The target is S-adenosylmethionine decarboxylase from Rhizobiaceae.

Target sequence: MGELRSHRLSAVVSAPDEILNASADSLLTLARQAVADAELTTISWAKADFEPQGASIILLLQESHVALHAWPEYGKLTVDIHVCDFNRDNLGRARQVAEALSFADRYPDNRGLWSVQTMRGDGP

Starting nanobody, numbered sequentially along the chain: QVQLQESGGGLVQPGGSLRLSCAASGTLANIIWLGWYRQAPGKERELVASINGEDTTKYAESVEGRFTISRDNVKNTLYLQMNSLKPEDTAMYYCRDELRKSWGQGTQVTVSS

No experiment stands behind what follows, as every structure and binding outcome is a computed prediction.

Round 1 introduces Trp33→Leu in the binder's CDR1, and predicted affinity holds steady. Tryptophan packs against target Pro16, Glu18, Ile19 and Phe103 and donates a hydrogen bond to Glu18. Leucine loses that bond and the Phe103 contact but keeps the rest, while binder Arg96 gains packing against target Asp105. A medium-sized hydrophobic side chain seems sufficient, though with no gain the baseline, our best design so far, keeps tryptophan.

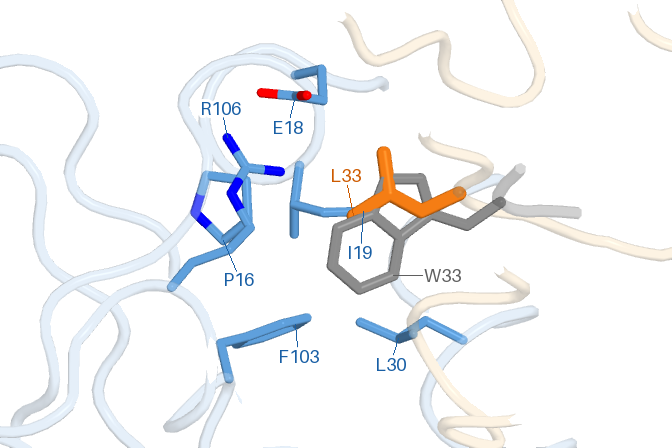
Trp33→Leu near target Pro16, Glu18, Ile19 and Phe103, with the old side chain in gray, the new one in orange and target residues in blue. The close-ups each come from a single predicted structure, whose polar contacts are dashed; only those that persist from model to model count as bonds in the text.

If Lys101→Tyr is applied to CDR3 in round 2, binding is predicted to go down sharply. Lysine donates a hydrogen bond to the backbone of target Glu99, whereas the tyrosine variant has no reliably modelled position on the target. A flexible, positive side chain probably suits this acidic neighborhood better than a rigid ring.

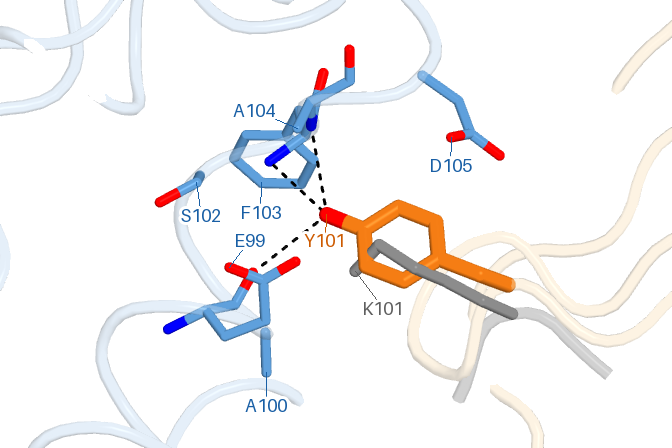
Lys101→Tyr near target Glu99, Phe103 and Asp105.

Against the baseline, round 3's Glu98→Arg, also in CDR3, ranks far lower for predicted binding. The glutamate forms a salt bridge with target Arg106, and the variant cannot be placed with confidence. Reversing the charge would plausibly turn attraction into repulsion.

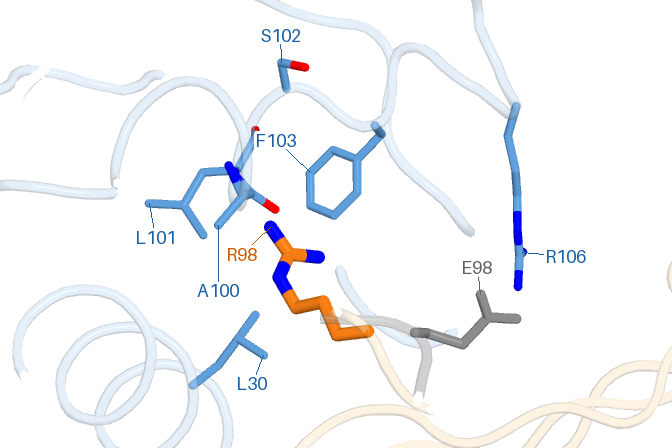
Glu98→Arg, laid onto the earlier design's pose, near target Phe103 and Arg106.

The predicted effect of Trp33→Ala, in round 4, is much weaker binding. No dependable complex emerges. Since leucine is tolerated here, we can infer that a methyl group is simply too small to cover the patch around target Pro16 and Ile19.

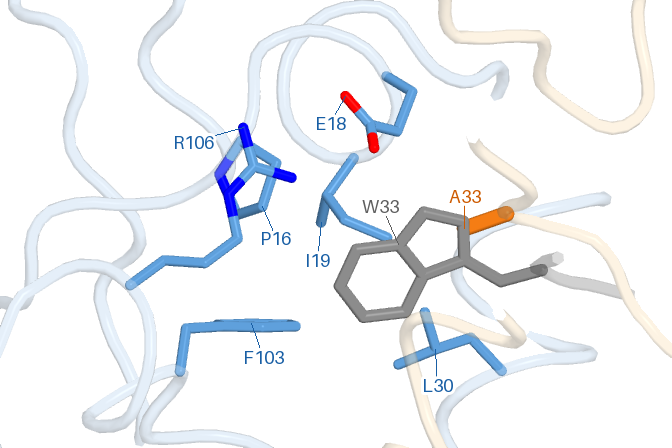
Trp33→Ala near target Pro16, Ile19 and Phe103.

Computationally, the binder carrying round 5's Leu99→Ile in CDR3 compares very unfavorably with the baseline. Leucine nestles against Leu30, Gln33, Ala34 and Ala100, all in target helices, while the isoleucine variant's pose is uncertain. The two are equally large and similarly hydrophobic, so branching closer to the backbone may spoil the fit.

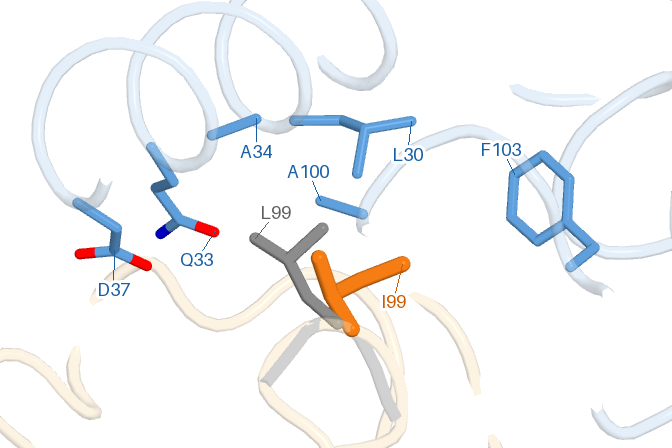
Leu99→Ile near target Leu30, Gln33, Ala34 and Ala100.

Round 6 tests Leu99→Asn, and the prediction is a large loss of affinity. Again the binder finds no convincing placement. Asparagine roughly resembles leucine in outline, but its polar amide is presumably a poor partner for the target's leucine and alanines.

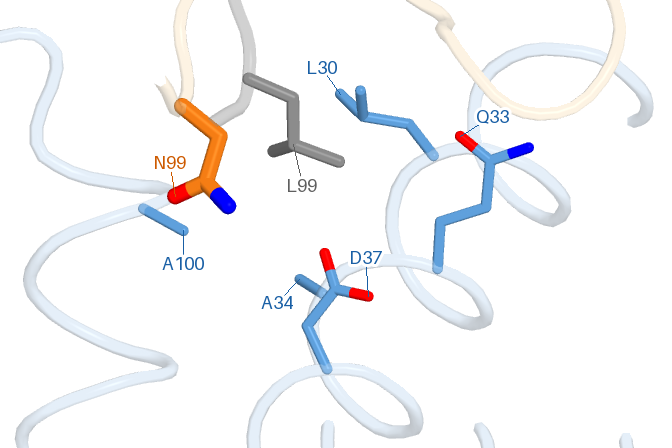
Leu99→Asn, laid onto the earlier design's pose, near target Leu30, Ala34 and Ala100.

With Ser50→Ala introduced into CDR2 in round 7, modelled affinity stays about the same. Serine's hydrogen bond to target Glu18 gives way to packing against the same residue. The hydroxyl appears dispensable as long as a small side chain stays in contact. The baseline retains serine.

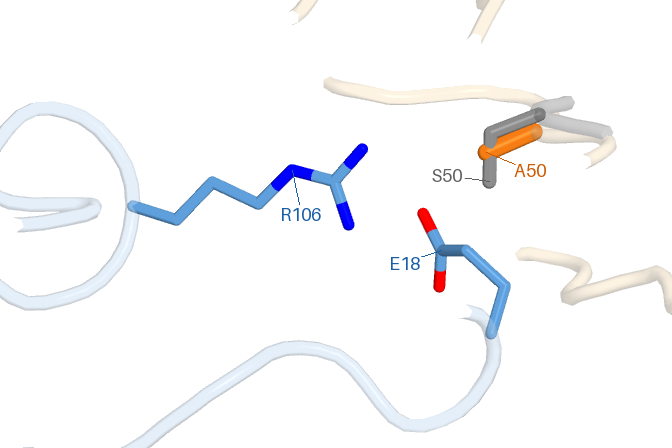
Ser50→Ala near target Glu18 and Arg106.

If round 8's Ser50→Tyr is applied instead, binding is expected to go down. Tyrosine also has a hydroxyl, but carries it at the far end of a ring, and the resulting complex is uncertain. The space beside target Glu18 may be too tight for it.

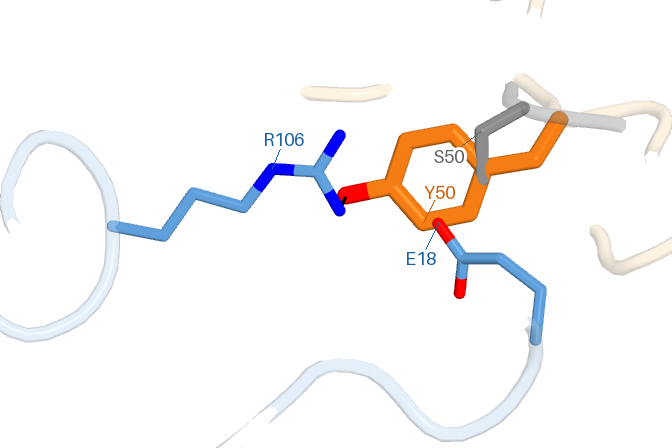
Ser50→Tyr near target Glu18 and Arg106.

In round 9, the CDR2 mutation Asn52→Lys ranks far below the baseline for predicted binding. Asparagine hydrogen-bonds to the backbone of target Glu18, and with lysine there is no trustworthy pose to inspect. One possibility is that a charge is unwelcome so close to target Ile19 and Ala22.

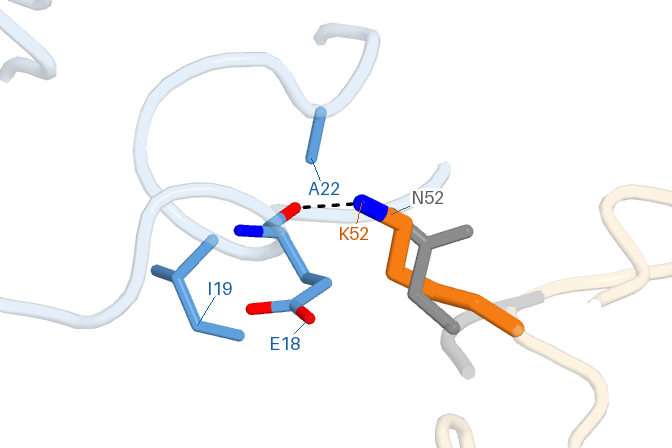
Asn52→Lys near target Glu18, Ile19 and Ala22.

The expected effect of Leu99→Met, in round 10, is weaker binding. The predicted drop is smaller than with isoleucine or asparagine, but the binder's position is again unresolved. Methionine is hydrophobic yet unbranched, which suggests that the site between target Leu30 and Ala100 selects for leucine's shape as well as its chemistry.

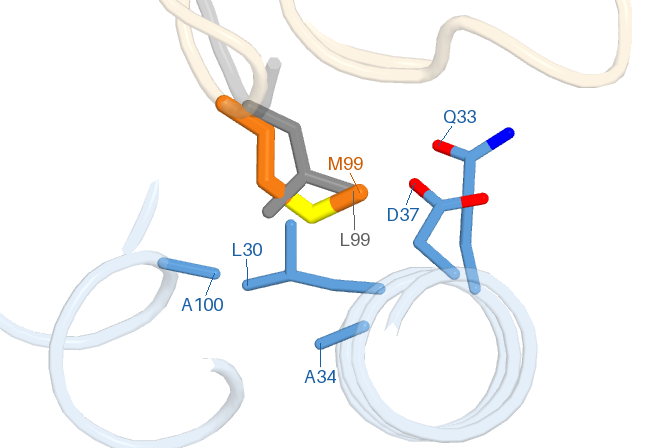
Leu99→Met near target Leu30, Gln33, Ala34 and Ala100.

Computationally, the binder carrying round 11's Glu54→Asp in CDR2 compares favorably with the baseline. Glutamate hydrogen-bonds to target Ser23 and Ser26 and packs against Ser26. Aspartate, one carbon shorter, concentrates on Ser23, packing against it and bonding to both its side chain and its backbone. The shorter side chain may sit more comfortably against this target loop. Asp54 joins the baseline.

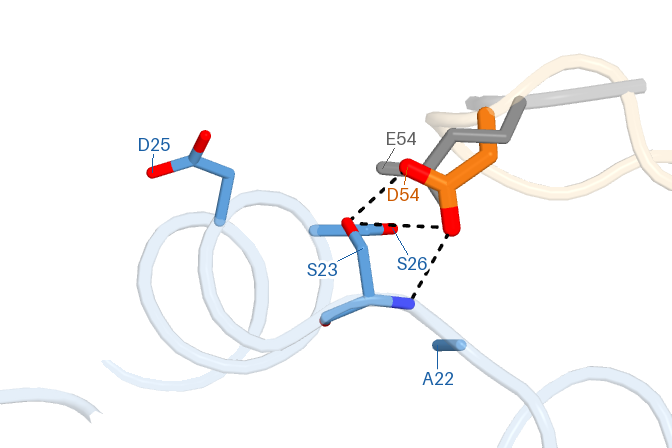
Glu54→Asp near target Ser23 and Ser26.

Round 12 tests Thr56→Asn in CDR2, and the prediction is essentially no change in affinity. In the current baseline threonine has no consistent contact with the target, while asparagine reaches the backbone of target Asn21 with a hydrogen bond. An exposed bond may gain little over bonding to water. Threonine stays.

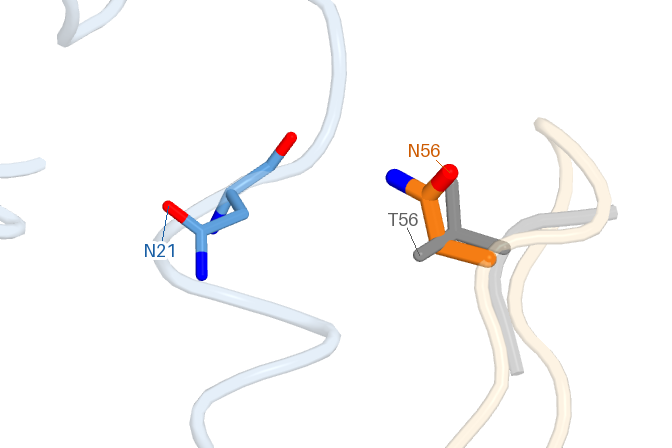
Thr56→Asn near target Asn21.

With Glu98→Asp introduced in round 13, predicted affinity falls steeply. The salt bridge to target Arg106 survives, and the only contact lost is binder Asp54's packing against target Ser23. That hardly explains so large a drop. Perhaps the shorter acid keeps its partner only by shifting the binder, and in any case charge alone does not appear to be enough.

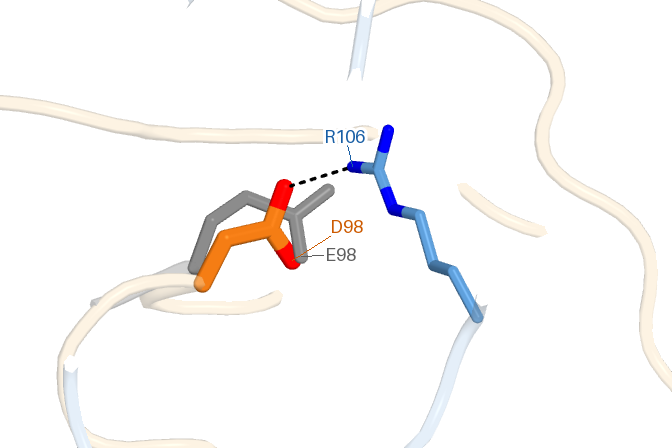
Glu98→Asp near target Arg106.

If Asp54→Ile is applied in round 14, binding is predicted to stay flat. Isoleucine gives up every contact with target Ser23 and makes no lasting new one. Elsewhere, the backbone of binder Ile32 gains a hydrogen bond to target Gln33, and binder Ser50 and Thr56 pack against target Glu18. These gains may offset the loss, so the Ser23 bonds look optional. The baseline keeps aspartate.

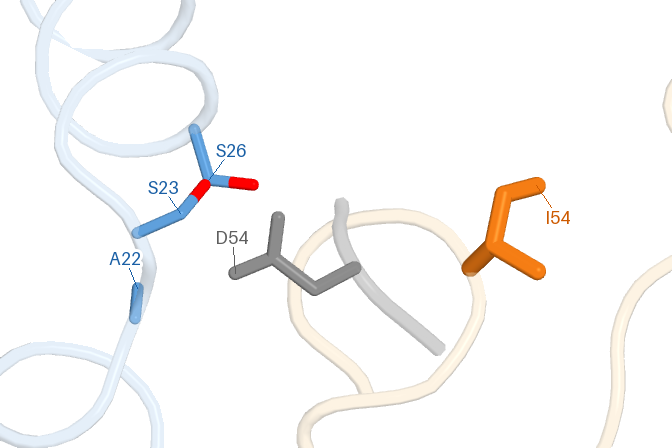
Asp54→Ile near target Ala22, Ser23 and Ser26.

Against the baseline, round 15's Ser50→Gly ranks lower for predicted binding. The hydrogen bond to target Glu18 disappears, glycine only grazes that residue, and binder Asp54 stops packing against target Ser23. Taken with alanine and tyrosine, this suggests that position 50 needs a side chain, but a small one.

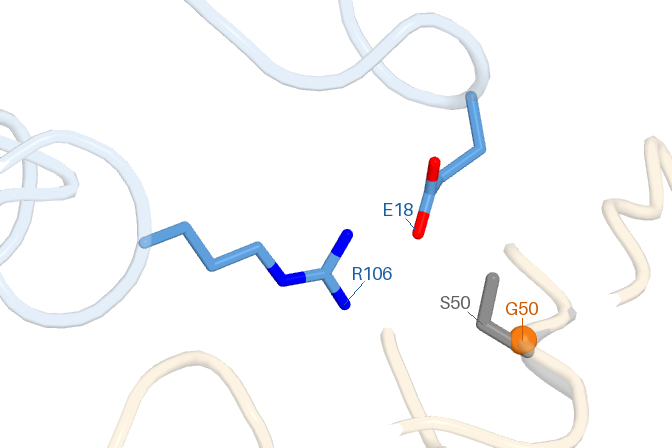
Ser50→Gly near target Glu18 and Arg106.

The predicted effect of Arg100→Leu in CDR3, in round 16, is much weaker binding. Arginine forms a salt bridge with Asp37 on a target helix. Leucine cannot pair with a carboxylate, and the variant has no well-defined pose, so this charge pair probably helps to anchor the loop.

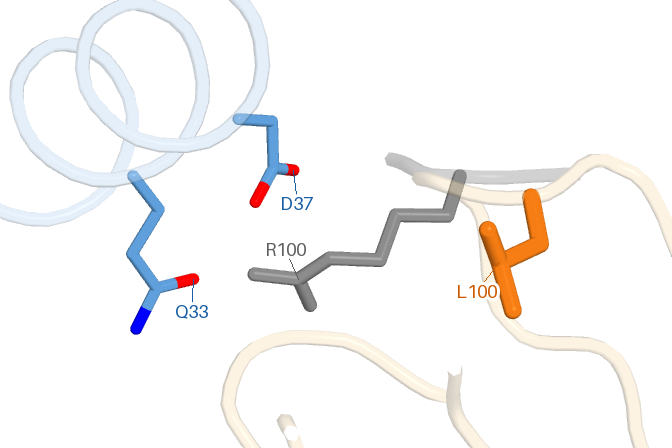
Arg100→Leu, laid onto the earlier design's pose, near target Gln33 and Asp37.

Computationally, the binder carrying round 17's Glu98→Tyr fares far worse than the baseline. Tyrosine lacks the charge for a salt bridge with target Arg106, and no credible placement is found. With positive, aromatic and shorter acidic replacements all ranking poorly, the position appears to need both glutamate's charge and its reach.

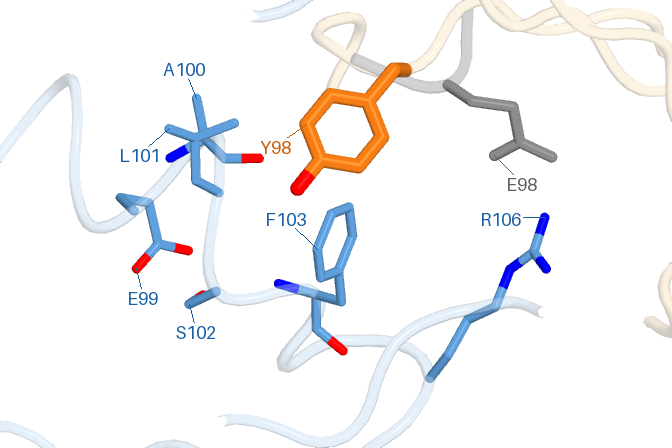
Glu98→Tyr, laid onto the earlier design's pose, near target Phe103 and Arg106.

Round 18 tests Asn52→Phe, and the prediction is a gain of affinity. In place of asparagine's hydrogen bond to the backbone of target Glu18, the ring packs against target Glu18, Ile19, Ala22, Ser26 and Leu30. Binder Thr56 regains its packing on target Glu18, while binder Asp54 loses its packing on target Ser23 and its bond to that residue's backbone. Covering this largely nonpolar surface seems to outweigh the losses, and it suggests that lysine's difficulty was charge rather than bulk. Phe52 enters the baseline.

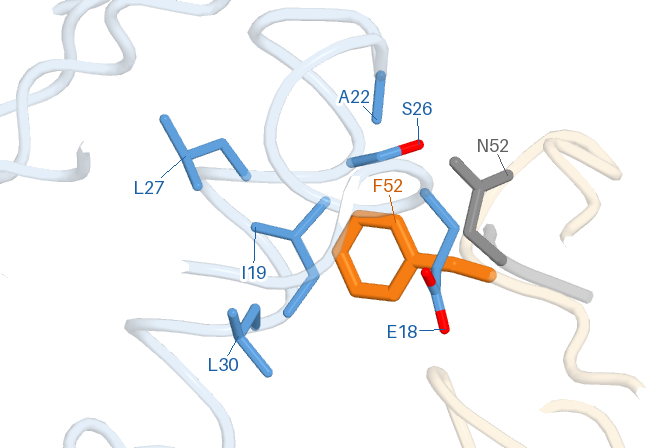
Asn52→Phe near target Glu18, Ile19, Ala22, Ser26 and Leu30.

With Thr56→Asn introduced into this baseline in round 19, predicted affinity rises. Threonine packs against target Glu18 alone, whereas asparagine also touches Ala22, and it is kept. The same mutation was neutral in round 12, when it bonded to target Asn21 instead. The two backgrounds differ only at binder position 52, so Phe52 presumably changes how this part of CDR2 sits. A mutation's value can depend on its neighbors.

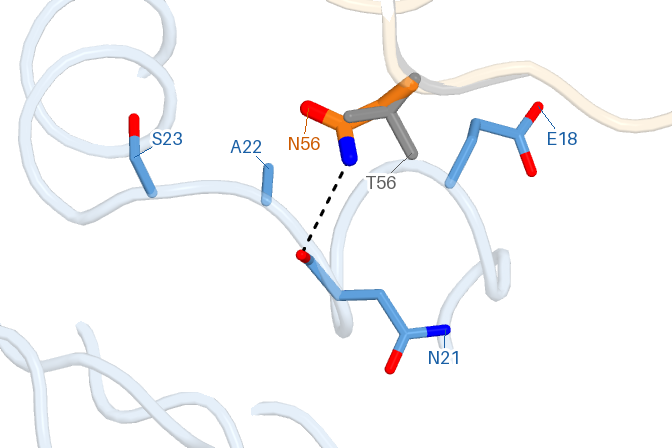
Thr56→Asn near target Glu18, Asn21 and Ala22.

The best design overall carries Asn52→Phe, Glu54→Asp and Thr56→Asn, all in CDR2. It is predicted to bind far better than the starting nanobody, and its interface is modelled with confidence.

Final sequence: QVQLQESGGGLVQPGGSLRLSCAASGTLANIIWLGWYRQAPGKERELVASIFGDDNTKYAESVEGRFTISRDNVKNTLYLQMNSLKPEDTAMYYCRDELRKSWGQGTQVTVSS

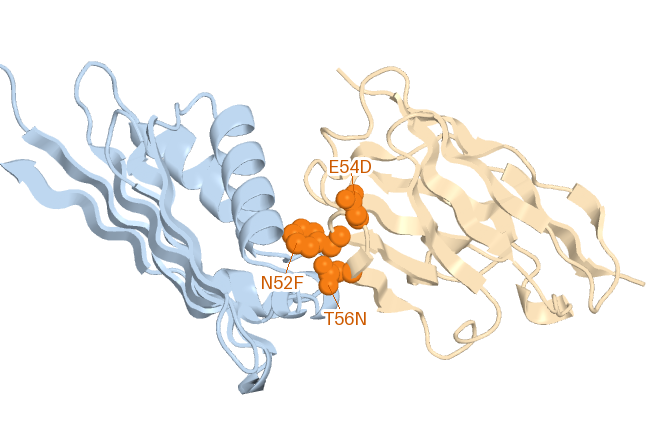
The whole final complex, with the target in pale blue, the binder in pale orange and the side chains that differ from the start as orange spheres.

What, then, does this target want from a binder? The predictions favor hydrophobic packing flanked by matched charges. In CDR3, they favor Leu99 against target Leu30, Gln33 and Ala100, together with salt bridges from binder Glu98 to target Arg106, Arg100 to target Asp37 and, in the final model, Lys101 to target Glu99. Every substitution tried at these four positions lowers predicted binding, even the conservative ones.

In CDR1 and CDR2, they favor a substantial hydrophobic side chain, tryptophan or leucine, at position 33 over target Pro16 and Ile19, and a small one, serine or alanine, at 50 beside target Glu18. Position 52 does best with phenylalanine across target Ile19, Ala22 and Leu30, and with that ring present, asparagine is preferred to threonine at 56. Position 54 is more permissive, since aspartate outranks glutamate but isoleucine does about as well, and Asp54 does not consistently touch the target in the final model. That model also pairs binder Arg96 with target Asp105 and binder Lys58 with target Asp17, and bonds the backbones of binder Asn30 and Ile32 to target Gln33, though no mutation tests these positions.

The predictions argue against shrinking position 33 to alanine, putting glycine or a bulky ring at 50, placing lysine at 52, reshaping Leu99, or removing, reversing or shortening the charged side chains that flank it.